Engineer: The surface our nanobody covers is a short strand, the loop after it and a helix, on CTP synthetase from Halobacteriales.

The target sequence is MTMAVVAGPDEDGLGDALEVGGATVNRAGGTAARPQLEEAGIVDADLFVLTDARLATSIPVAKDLNPDVRVVVYARDTVPEFARGQAGHIVDPRLLDAETVAEELL

The starting binder is QVQLVESGGGSVQAGGSLRLSCAASGNVSSLLAMGWFRQGPGKEREGVASIKIDSGTTYYTDSVKGRFTISQDNAKNTIYLQMNSLKPEDTAMYFCAGVAAERDSSGRLLLLDYWGRGTQVTVSS

Analyst: The structures are computed, and each outcome is a prediction about binding rather than a measurement. Numbering runs sequentially along each chain, not by an antibody scheme. Residues are the binder's unless I call them the target's.

Engineer: The starting binder is our first working design. How does Gly98Tyr/Leu111Asp, in CDR3, compare?

Analyst: It ranks far worse. Leu111 lies against target His89, Val91, Glu104 and Leu105, whereas aspartate rests only on target Ile90. A carboxylate probably suits this greasy, partly acidic patch poorly. Tyr98, like the glycine, just grazes target Leu95.

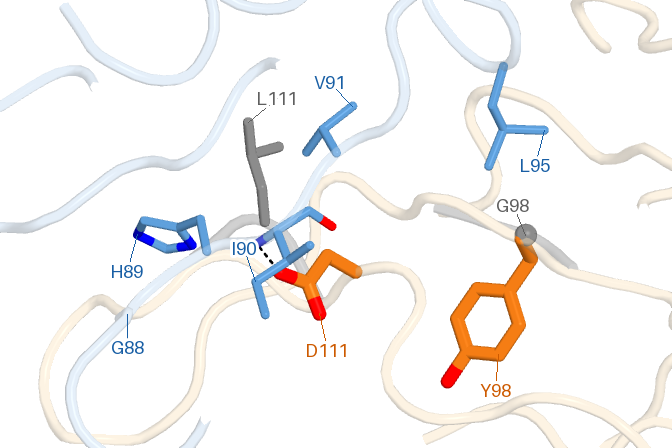
Gly98Tyr/Leu111Asp near target His89, Ile90, Val91 and Leu95, with the old binder laid onto the new pose, old side chains gray, new ones orange and target residues blue. In every panel, a dashed line is a polar contact in that particular model; the text counts only contacts that most of the models share.

Engineer: Back on the starting binder, what about Ala33Val/Arg108Glu?

Analyst: That ranks worse. Val33 in CDR1 settles against target Leu95 and Leu96, but Leu32 loses the latter, so one contact may simply displace another. Glu108 hardly reaches target Arg70, and new backbone hydrogen bonds elsewhere do not rescue the pair.

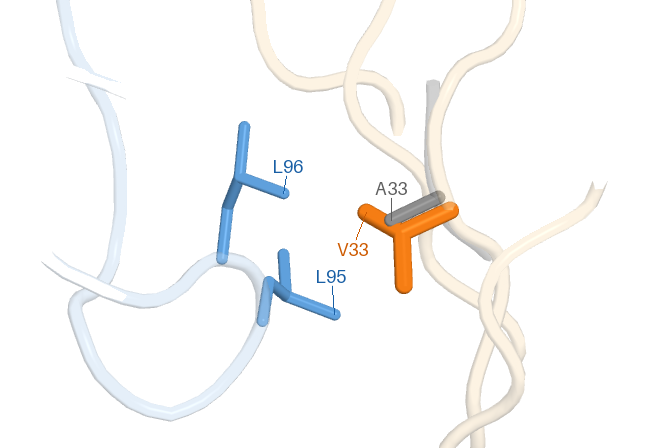
Ala33Val beside target Leu95 and Leu96.

Engineer: And Leu109Glu/Leu111Pro?

Analyst: Far worse. Position 109 trades packing against target Glu104 for a negative charge beside it, which likely repels. Pro111 keeps the backbone hydrogen bond to target His89 but covers less of the patch than leucine.

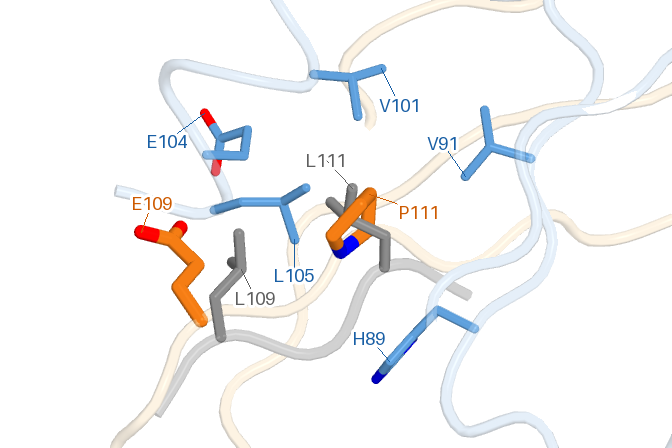
Leu109Glu/Leu111Pro with target His89, Val91, Glu104 and Leu105.

Engineer: What does Gly35Ser/Gly98Lys do?

Analyst: It ranks far worse, with no reliable placement of the binder. Both glycines sit at the edge of target Leu95. Crowding or a buried lysine charge could be responsible, but there are no new contacts to judge by.

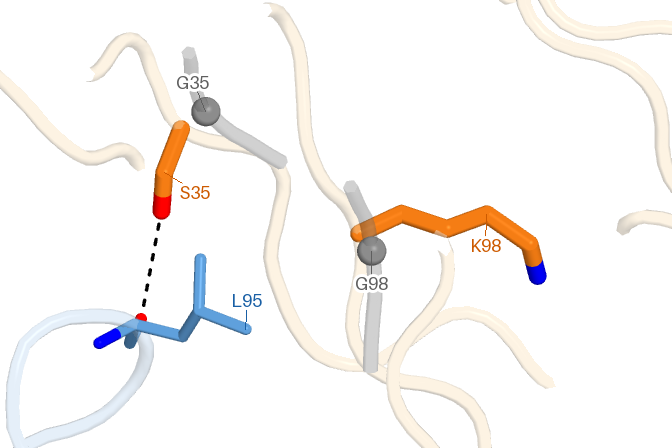
Gly35Ser/Gly98Lys near target Leu95.

Engineer: How about Leu109Met/Asp113Thr?

Analyst: This pair ranks better and becomes the working design. The longer, flexible methionine keeps target Glu104 and adds target His89. Asp113 only skims target Ile90, while Thr113 bonds to its backbone through both main chain and hydroxyl. Either mutation could supply the gain.

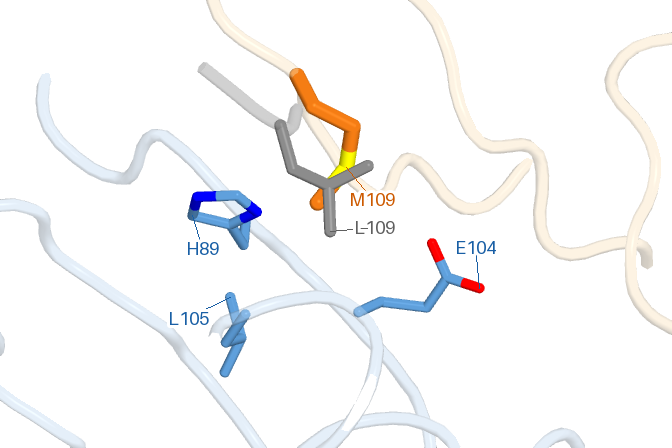
Leu109Met with target His89, Glu104 and Leu105.

Engineer: From there, Leu32Val/Leu112Val?

Analyst: The result is worse. Leu32 spans target Leu96 and Glu104, and valine seems too short, scarcely reaching the former. Met109 also loses its packing, while position 112 stays peripheral.

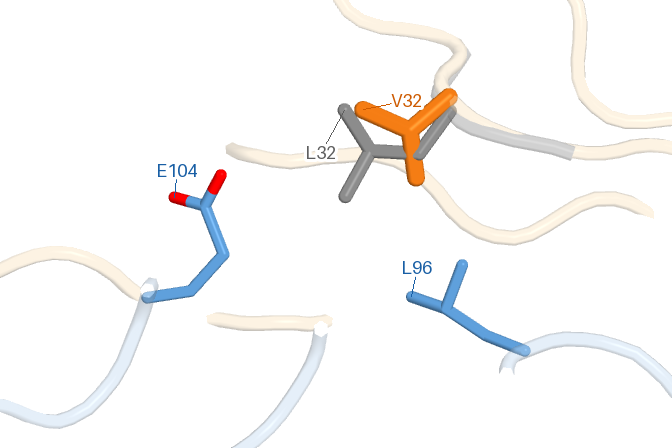
Leu32Val beside target Leu96 and Glu104.

Engineer: What happens with Lys52His/Ala97Tyr?

Analyst: It ranks far worse, and no trustworthy complex emerges. Lys52 in CDR2 forms a salt bridge with target Asp97 and a hydrogen bond to target Thr100, which a shorter, mostly neutral histidine may not sustain. Tyrosine could also be too large where Ala97 meets target Leu95.

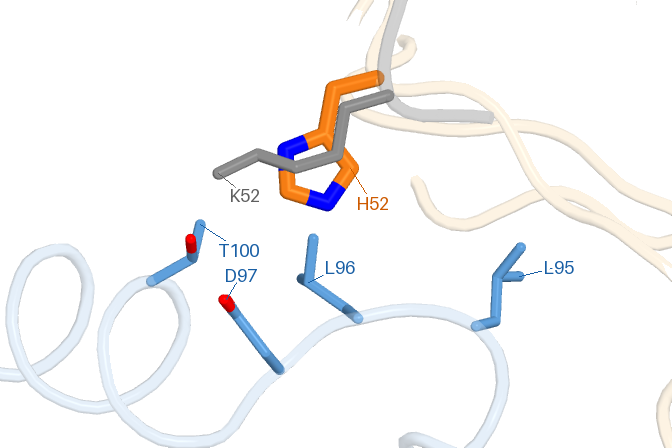
Lys52His near target Leu96, Asp97 and Thr100.

Engineer: And Gly35Ile/Tyr59Phe?

Analyst: Far worse, again without a dependable pose. Tyr59 has no stable target contact and loses only a hydroxyl, so I suspect the bulk added at 35, near target Leu95.

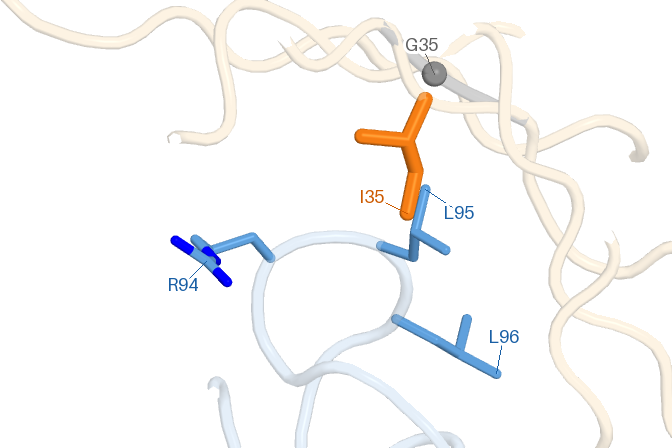
Gly35Ile laid onto the earlier design's pose, with target Arg94, Leu95 and Leu96.

Engineer: Where does Val99Tyr/Met109Ser land?

Analyst: It ranks far worse. Tyr99 keeps valine's contacts with target Val91 and Leu95 and adds target Leu96. Ser109 swaps packing for hydrogen bonds to target Arg70 and Glu104. Meanwhile Phe37, Ala97 and Leu110 each lose packing, suggesting that the new contacts cost the surrounding fit.

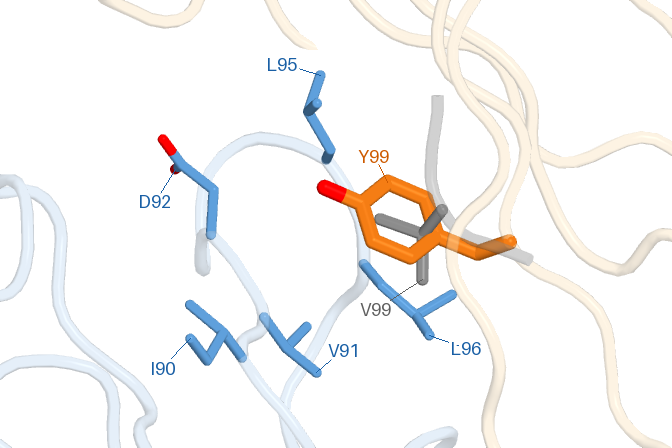
Val99Tyr among target Val91, Leu95 and Leu96.

Engineer: This round has Ala33Leu/Gly35Leu.

Analyst: That ranks far worse, leaving the binder's position uncertain. Both original residues are tiny and only brush the target around its Leu95, so there may be no room for leucines.

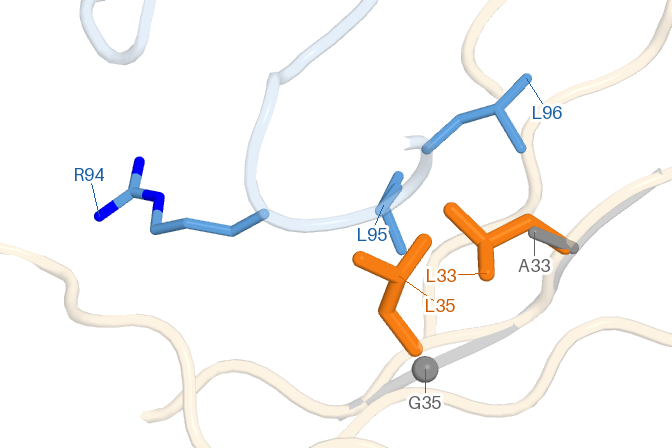
Ala33Leu/Gly35Leu laid onto the earlier design's pose, with target Arg94, Leu95 and Leu96.

Engineer: What of Lys52Glu/Thr113Val?

Analyst: Far worse than the working design. The salt bridge to target Asp97 gives way to two neighbouring negative charges. Valine has threonine's shape without its hydroxyl, and the hydrogen bonds to target Ile90 disappear. Both losses plausibly matter.

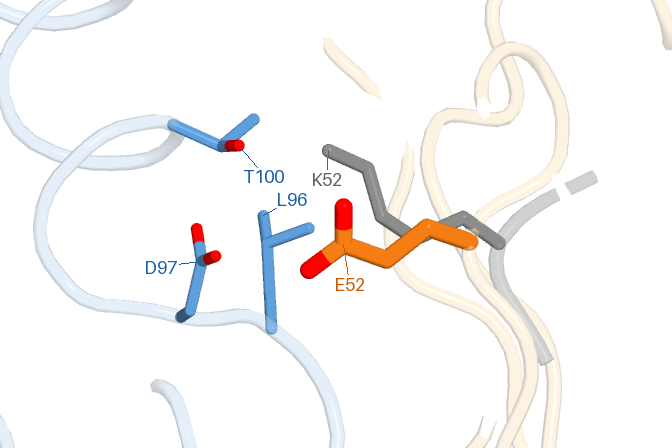
Lys52Glu with target Leu96, Asp97 and Thr100.

Engineer: And Ala33Leu/Leu111Asn?

Analyst: It ranks far worse, with no credible docking. Leu111 here nestles against target Val91, Val101 and Glu104, where a polar amide is probably a poor substitute. Leucine at 33 may contribute too.

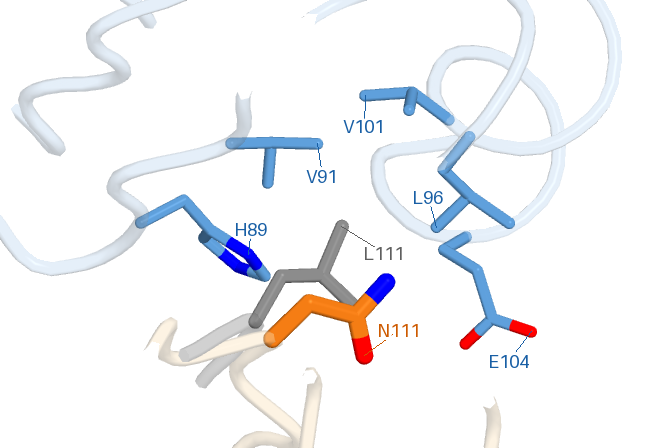
Leu111Asn near target Val91, Val101 and Glu104.

Engineer: How does Leu111Phe/Leu112Ile fare?

Analyst: It comes out far worse. Phenylalanine touches more of the target than leucine, yet the backbone pairing with target Ile90 is gone, and Leu32, Met109 and Leu110 lose contacts. Position 112 loses even its faint touch. The ring may wedge the loop out of place.

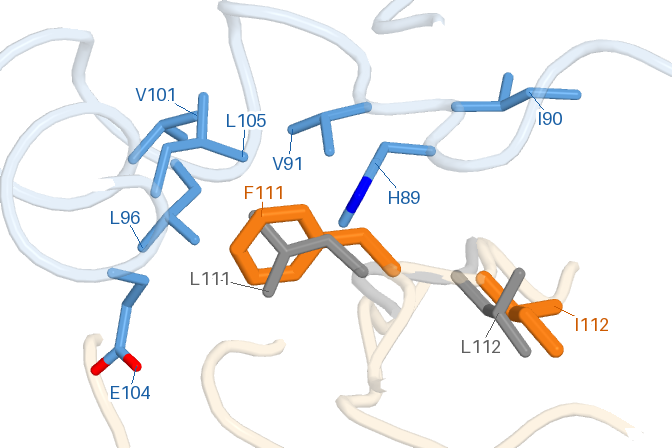
Leu111Phe/Leu112Ile with target His89, Ile90, Val91 and Glu104.

Engineer: What about Gly98Ser/Ser106Asp?

Analyst: It ranks better, and both mutations join the working design. Ser98 still only grazes target Leu95, and position 106 has no lasting target contact before or after. The contacts do not explain this gain.

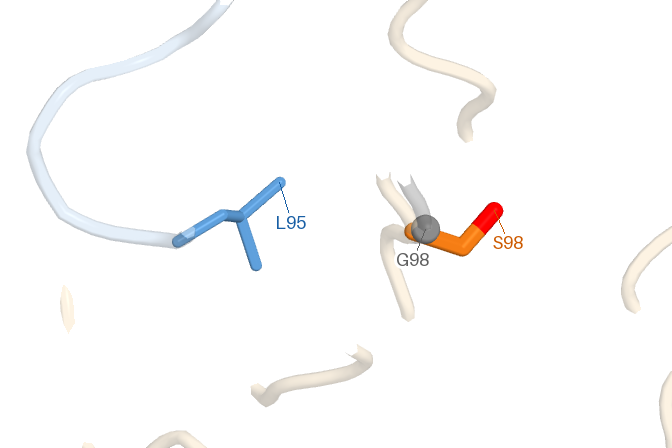
Gly98Ser beside target Leu95.

Engineer: On that design, Gly35Glu/Leu111Tyr?

Analyst: The ranking is far worse and the pose unresolved. Glutamate brings bulk and charge near target Leu95, while tyrosine may overfill leucine's place against target Val91 and Val101.

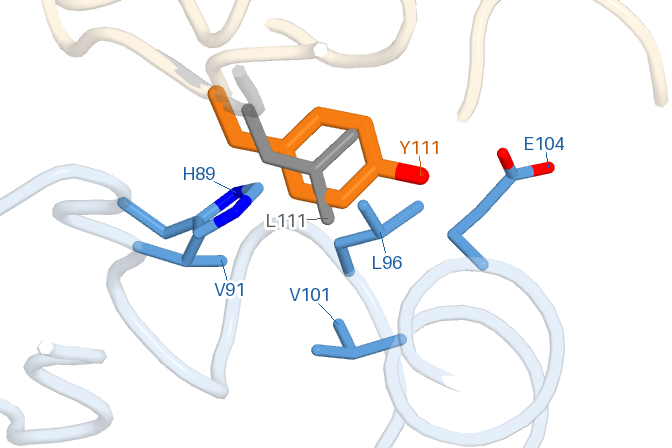
Leu111Tyr near target Val91, Val101 and Glu104.

Engineer: And Met109Tyr/Leu111His?

Analyst: This also ranks far worse. Tyr109 loses methionine's packing on target His89 and Glu104. His111 hydrogen-bonds to both but leaves target Val91 and Val101. Polar bonds apparently fail to replace the hydrophobic fit.

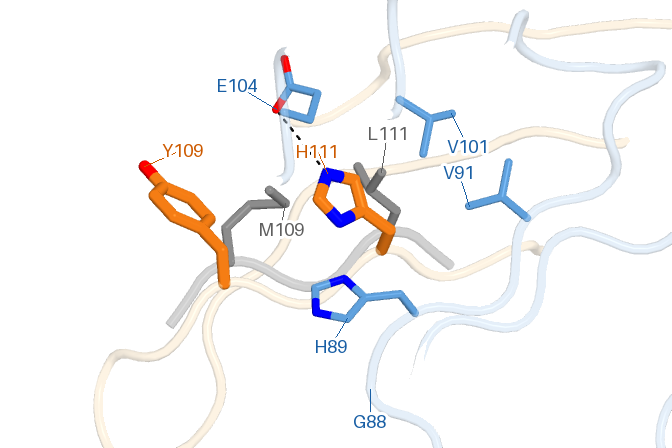
Met109Tyr/Leu111His with target His89, Val91, Val101 and Glu104.

Engineer: What does Met109Leu/Thr113Asp give?

Analyst: Restoring those starting residues ranks worse. Leu109 keeps the same packing partners as methionine. Asp113 retains main-chain pairing and gains a salt bridge to target Arg84, but lacks threonine's side-chain bonds to the backbone of target Ile90 and Asp92. That points toward the hydroxyl without isolating it.

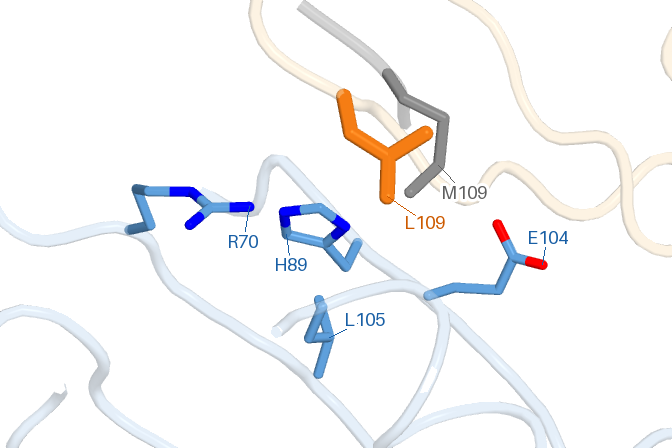
Met109Leu with target Arg70, His89 and Glu104.

Engineer: How about Leu32Tyr/Lys52Arg?

Analyst: It ranks better and is carried forward. Tyr32 keeps leucine's contact with target Leu96 and adds packing and a hydrogen bond to target Glu104. Arg52 preserves lysine's contacts, including the salt bridge to target Asp97, and now also lies against target Thr100. Extra reach may help at either position.

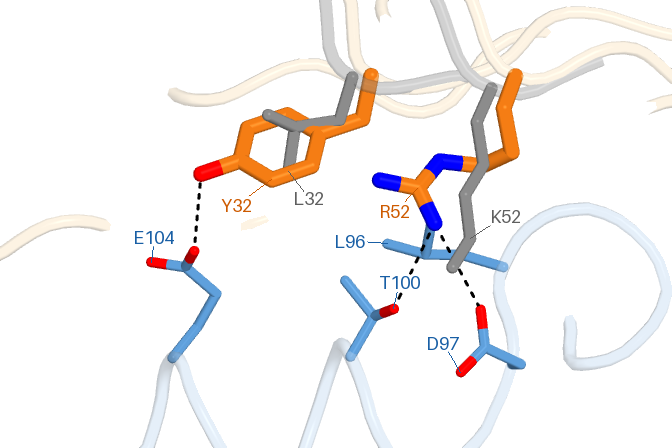
Leu32Tyr/Lys52Arg with target Leu96, Asp97, Thr100 and Glu104.

Engineer: Which design is best overall?

Analyst: The one carrying Leu32Tyr/Lys52Arg/Gly98Ser/Ser106Asp/Leu109Met/Asp113Thr, which ranks far better than the start and has a confidently predicted interface.

Its sequence is QVQLVESGGGSVQAGGSLRLSCAASGNVSSLYAMGWFRQGPGKEREGVASIRIDSGTTYYTDSVKGRFTISQDNAKNTIYLQMNSLKPEDTAMYFCASVAAERDSDGRMLLLTYWGRGTQVTVSS

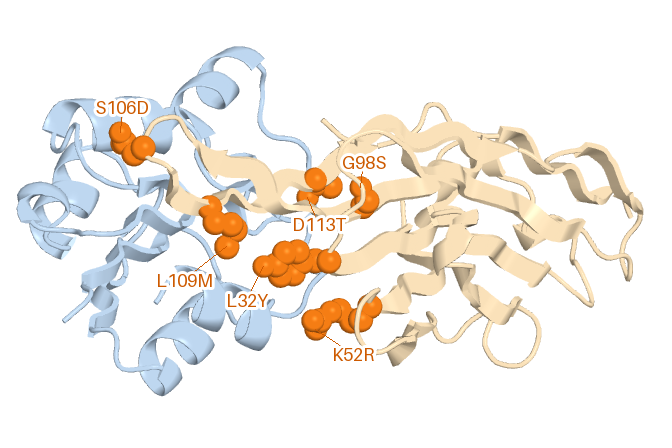
The whole final complex, with the target pale blue, the binder pale orange and side chains that differ from the start as orange spheres.

Engineer: So what does this target want from a binder?

Analyst: The predictions favor a CDR3 that runs along the target's strand, with Leu111 and Thr113 bonding to the backbone of target Ile90. They favor leucine at 111 against target Val91 and Val101, a hydroxyl at 113 and a flexible hydrophobic side chain at 109. Phe37, Ala97 and Val99 surround target Leu95. Position 52 suits a long positive side chain facing target Asp97, and 32 suits one that spans target Leu96 and Glu104, ideally donating a hydrogen bond.

They disfavor acids facing target Asp97 or Glu104, anything tried in place of Leu111 or Gly35, and added bulk at 33 or large side chains at 97 to 99. Since the mutations all come in pairs, each single-position preference remains an inference.